The target was the Hyphomicrobiales UPF0102 protein SAMN05444581_101258.

Target sequence: MNVRRKPWLESDLKSPRSAPPRDRRKAHLRGLVAERLAVAALRLKGYRILASRYAIRGGEIDIVARRGDTIAFVEVKTRSTLDEARTAIGALKRRRMSRAARIWLASHPWAAPLTFRGDAIYLAPWTWPRHEISAVELDLG

Starting binder sequence: MKEEDVFKALARHSRALTPEETMEFAESLARKNFSSEKTIKLILKSAEEFLEFQSFYREEEEAAQ

All structures, and every gain, loss or preservation of binding, were computed rather than measured.

## Variant 1: E3P

E3P boosted predicted binding and was carried forward as the parent, the design on which the next variants were built. In binder helix 1, Glu3 had packed against target Leu44, whereas Pro3 only grazed it. Proline is often tolerated at the start of a helix, but the contacts did not explain the gain.

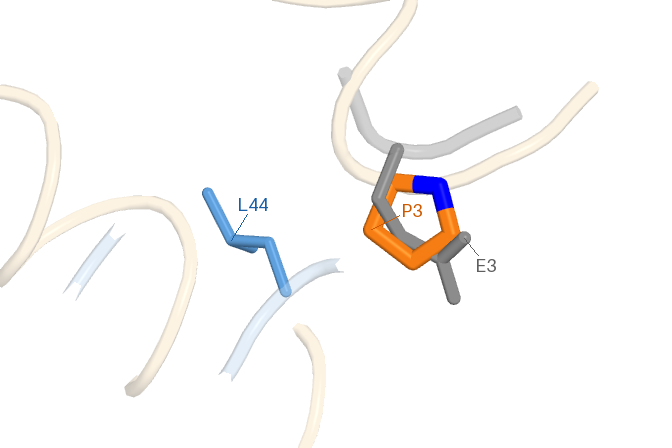
E3P beside target Leu44, with the old side chain gray, the new one orange and the target blue. Each close-up shows one of several predicted models, with close polar atoms joined by dashes; only those that persist from model to model count as bonds in the text.

## Variant 2: R15K and S46E

The R15K/S46E variant was predicted to bind less tightly than the parent. Binder Arg15 had rested against target Trp126, but Lys15 found no lasting partner. In helix 3, Glu46 kept the serine's contact with target Leu44 and added Ala40 and Ala41, while binder Phe53 and Tyr57 gained target Pro125 and Arg79, respectively. Losing the tryptophan contact, or placing a charge against nonpolar residues, may have outweighed these additions.

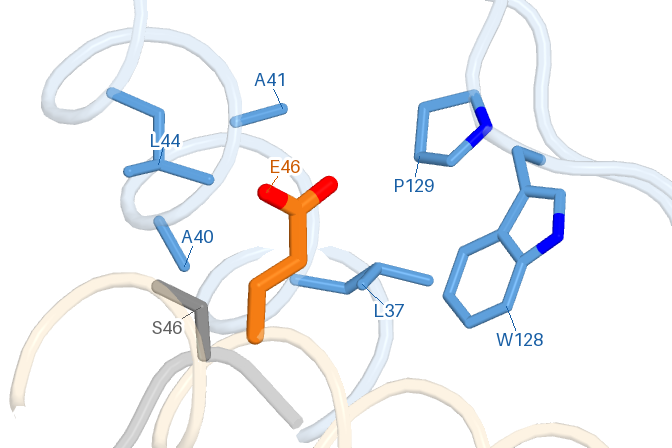
S46E with target Leu37, Ala40, Ala41, Leu44 and Trp128.

## Variant 3: E52D

Judged against the parent, the E52D variant's modelled hold was neither firmer nor looser. The shorter Asp52 preserved the salt bridge to target Arg36 but no longer packed against Val33, suggesting that this packing contributed little. Glu52 was retained.

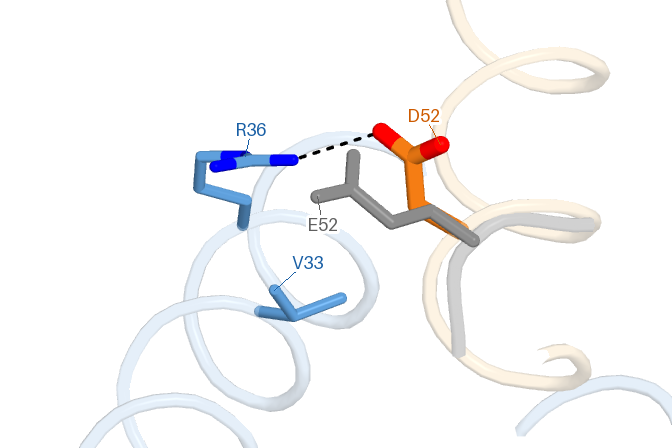
E52D with target Val33 and Arg36.

## Variant 4: I43W

I43W reduced predicted binding. Like the isoleucine before it, binder Trp43 only brushed target Leu44, so the large ring added no real packing. Elsewhere, binder Glu4 gained contact with target Trp128. Neither observation accounted for the decline.

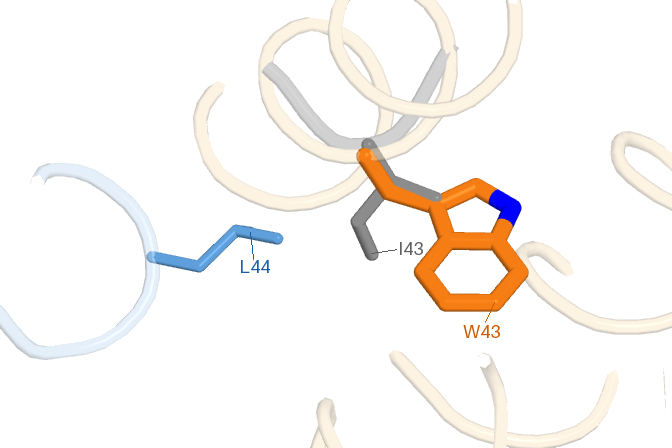
I43W with target Leu44.

## Variant 5: Y57L

The Y57L variant formed a weaker predicted complex than the parent. Binder Tyr57 had packed against target Arg30 and Pro125, and leucine kept only Pro125. An aromatic ring can lie along an arginine side chain, which may explain the preference for tyrosine.

Neighboring contacts also shifted. Binder Phe53 exchanged target Ala124 for Val33, binder Phe56 lost target Lys26, binder Glu60 packed against target Arg30, and binder Gln54 gained a hydrogen bond to the target backbone at Trp126.

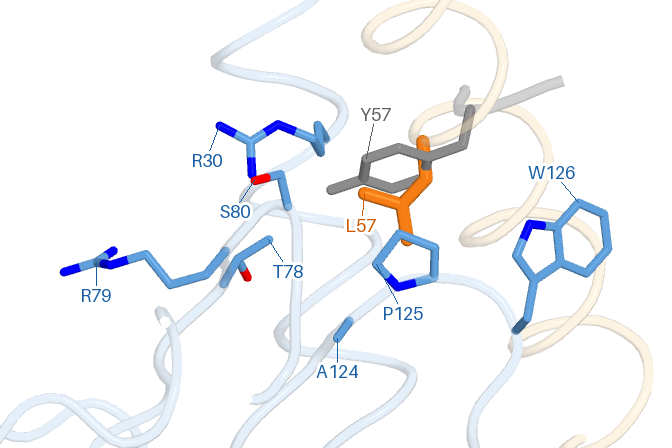
Y57L with target Arg30, Pro125 and nearby residues.

## Variant 6: R15M and L42I

With R15M and L42I, the computed hold on the target was far looser than the parent's. Binder Met15 maintained the contact with target Trp126 but lacked arginine's charge. Binder Leu42 had reached target Arg43 and Leu44, whereas the β-branched Ile42 reached only Leu44. Either substitution could have been responsible.

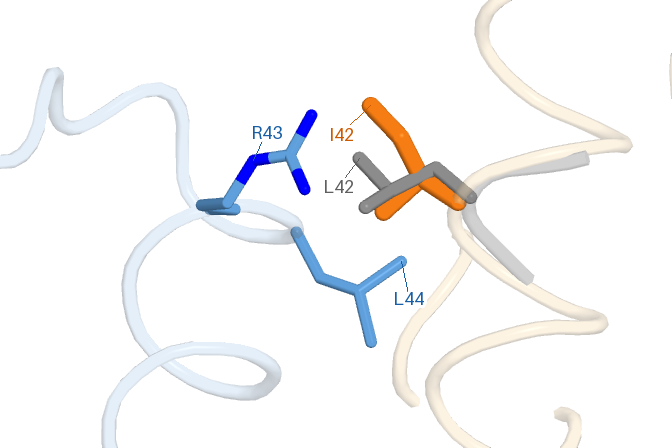
L42I with target Arg43 and Leu44.

## Variant 7: E49I

E49I strengthened predicted binding and joined E3P in the parent. Ile49 gave up the glutamate's salt bridge to target Arg36 but still packed against Arg36 and Leu37. A nonpolar side chain probably suited the leucine and the arginine's aliphatic stem well enough to outweigh the lost charge pair.

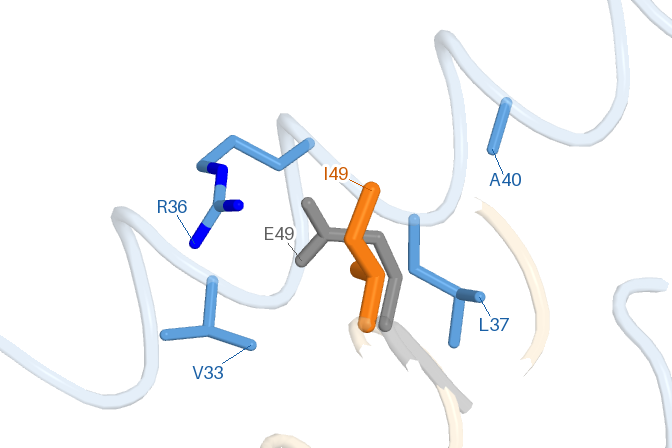
E49I with target Val33, Arg36, Leu37 and Ala40.

## Variant 8: K45R and E52S

The K45R/E52S variant was expected to bind about as tightly as the parent and was not kept. Binder Arg45, like the lysine, left a positive charge near target Arg36. Ser52 lost the salt bridge to that arginine and scarcely reached target Val33. Unless the substitutions offset each other, this salt bridge was dispensable.

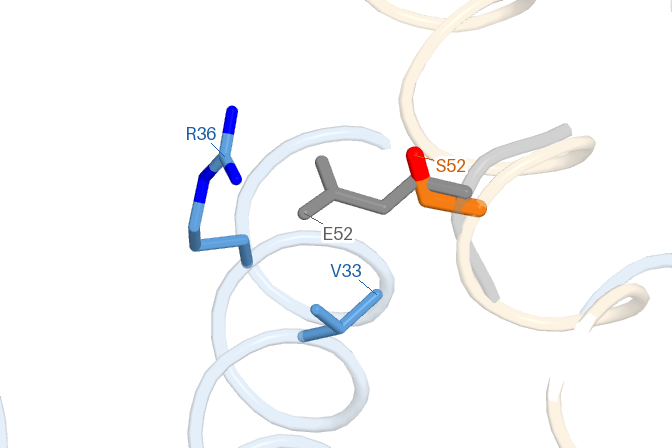
E52S with target Val33 and Arg36.

## Variant 9: E59D

The E59D variant's predicted hold roughly matched that of the parent, which stayed unchanged. Binder Glu59 had formed a salt bridge with target Lys26, while the shorter Asp59 made no persistent contact. The pair may have been worth little, as is common where water competes for charged groups.

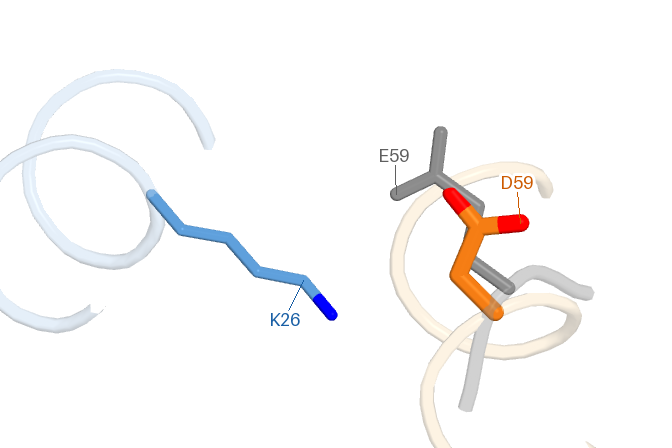
E59D with target Lys26.

## Variant 10: E59S

E59S left computed binding essentially as it was and was not carried forward. Ser59 removed the negative charge and only skimmed target Lys26, again suggesting that the salt bridge added little.

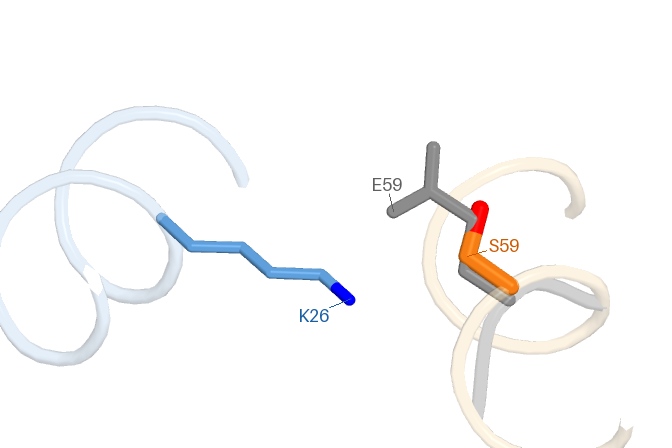
E59S with target Lys26.

## Variant 11: I43R and F56W

The I43R/F56W complex was predicted to be much less tight than the parent's. Binder Arg43 packed against target Leu44, which isoleucine had hardly reached. Binder Trp56 retained the phenylalanine's contacts with target Lys26, Leu29 and Arg30 but lost Val33. Packing also disappeared between binder Glu4 and target Lys45, and between binder Tyr57 and target Arg30. The larger ring may have disturbed its neighbor Tyr57, although its effect was not isolated.

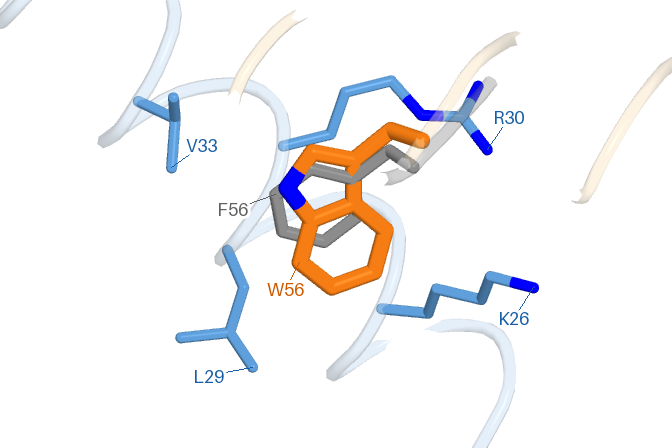
F56W with target Lys26, Leu29, Arg30 and Val33.

## Variant 12: F50P and E52H

Relative to the parent, the F50P/E52H variant's modelled grip was far weaker. Binder Phe50 had packed against target Leu37, Thr127 and Trp128, and binder Glu52 had engaged target Val33 and Arg36. The variant could not be placed reliably on the target, so its contacts were unknown. Proline was the likelier cause, because it removes an aromatic ring and tends to break a helix, but a role for histidine was not excluded.

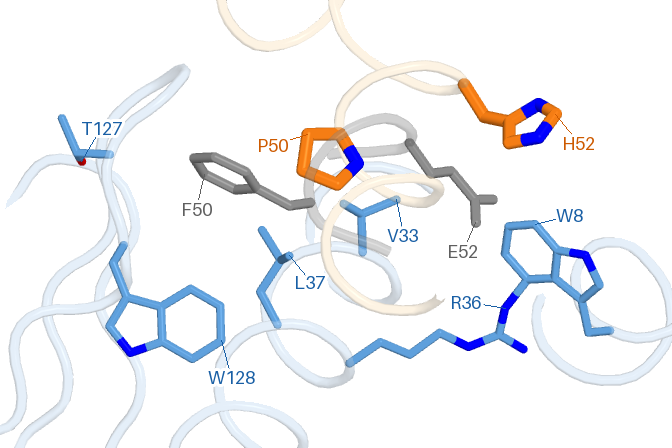
F50P and E52H with target Val33, Arg36, Leu37, Thr127 and Trp128.

## Variant 13: Q54F and R58W

Together, Q54F and R58W lowered predicted binding. Both binder positions still contacted target Trp126, and Phe54 added Pro125, but binder Phe50 lost target Thr127. Two bulky rings may have fitted this target loop less well than the flexible polar side chains they replaced.

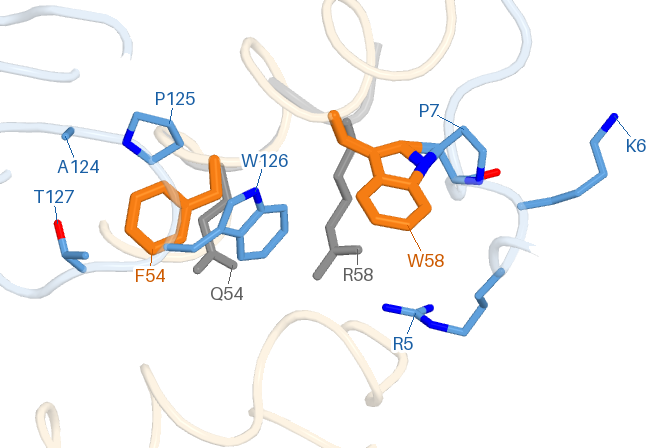
Q54F and R58W with target Pro125, Trp126, Thr127 and nearby residues, with the old binder laid onto the new pose.

## Variant 14: F7L and K45E

The F7L/K45E variant was predicted to bind more tightly than the parent and replaced it. Binder Leu7 kept the phenylalanine's contacts with target Leu44 and Trp128. Binder Glu4 and Lys8 now also packed against that tryptophan, and Glu4 formed a hydrogen bond to it. Binder Lys45 had sat near the like-charged target Arg36, whereas Glu45 made only glancing contact with target Arg43. The smaller leucine may have let helix 1 settle against Trp128, and the charge reversal may have relieved repulsion, but the two effects could not be separated.

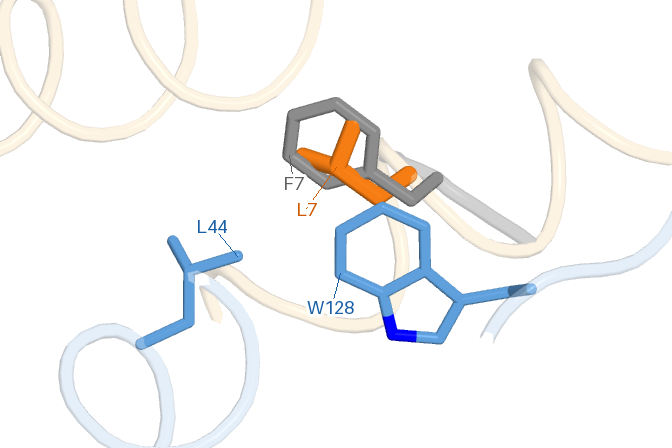
F7L with target Leu44 and Trp128.

## Variant 15: F56S

The F56S variant's computed hold was about as firm as the parent's, and Phe56 was retained. Serine exchanged packing against target Lys26, Leu29, Arg30 and Val33 for a hydrogen bond to Arg30, and binder Glu59 lost its salt bridge to target Lys26. Either the hydrogen bond compensated, or the ring contributed less than its broad contact suggested.

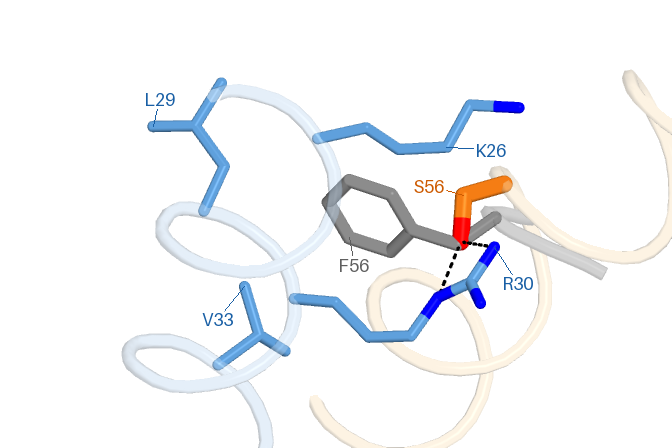
F56S with target Lys26, Leu29, Arg30 and Val33.

## Variant 16: L42V and F56W

L42V with F56W weakened predicted binding. Binder Val42 kept target Leu44 but lost Arg43, as isoleucine had. Binder Trp56 again lost only target Val33, while binder Phe50 gained target Trp126. Because Ser56 had given up Val33 without penalty, tryptophan's bulk or valine's shorter reach seemed a more plausible cause.

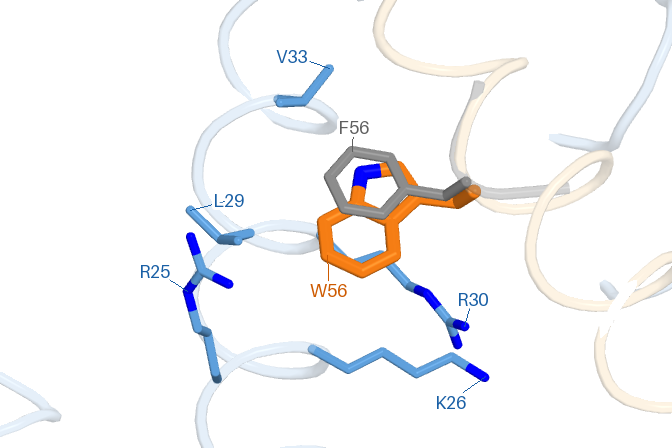
F56W with target Arg25, Lys26, Leu29, Arg30 and Val33.

## Final design and target preferences

Variant 14, carrying E3P, F7L, K45E and E49I, ranked best overall. Its interface was modelled with confidence, and its predicted binding was far better than that of the starting design.

Final binder sequence: MKPEDVLKALARHSRALTPEETMEFAESLARKNFSSEKTIKLILESAEIFLEFQSFYREEEEAAQ

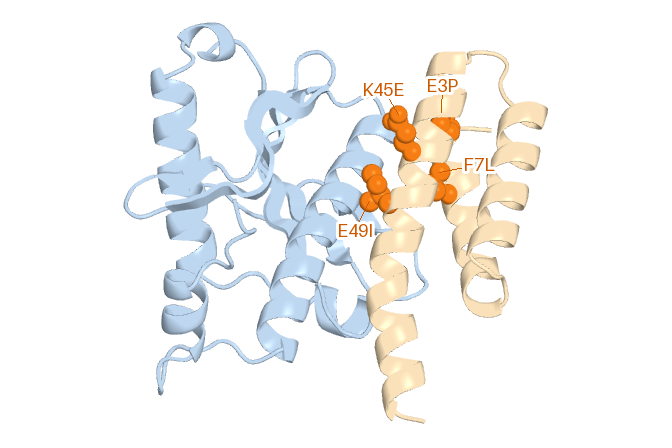
The final complex, with the target pale blue, the binder pale orange and the side chains that differ from the start as orange spheres.

The predictions favored a binder that covered the target's nonpolar helical face (Val33, Leu37 and Leu44) and its loop from Pro125 to Trp128. On binder helix 3, this meant nonpolar Ile49 in place of glutamate, aromatic Tyr57 rather than leucine, and probably Leu42 and the rings of Phe50 and Phe53, although Phe53 was never varied. Binder Arg15, Gln54 and Arg58 supplied long polar side chains around target Trp126, while binder Glu4, Leu7, Lys8 and Ala11 met target Trp128. Leu7 was favored in combination with Glu45, and proline was preferred at position 3.

The salt bridges from binder positions 52 and 59 appeared optional, and position 56 accepted serine. The predictions disfavored tryptophan at 43. On the less direct evidence of paired substitutions, they also argued against replacing Arg15, β-branching at 42, glutamate at 46, proline at 50, tryptophan at 56 and bulky aromatics at both 54 and 58.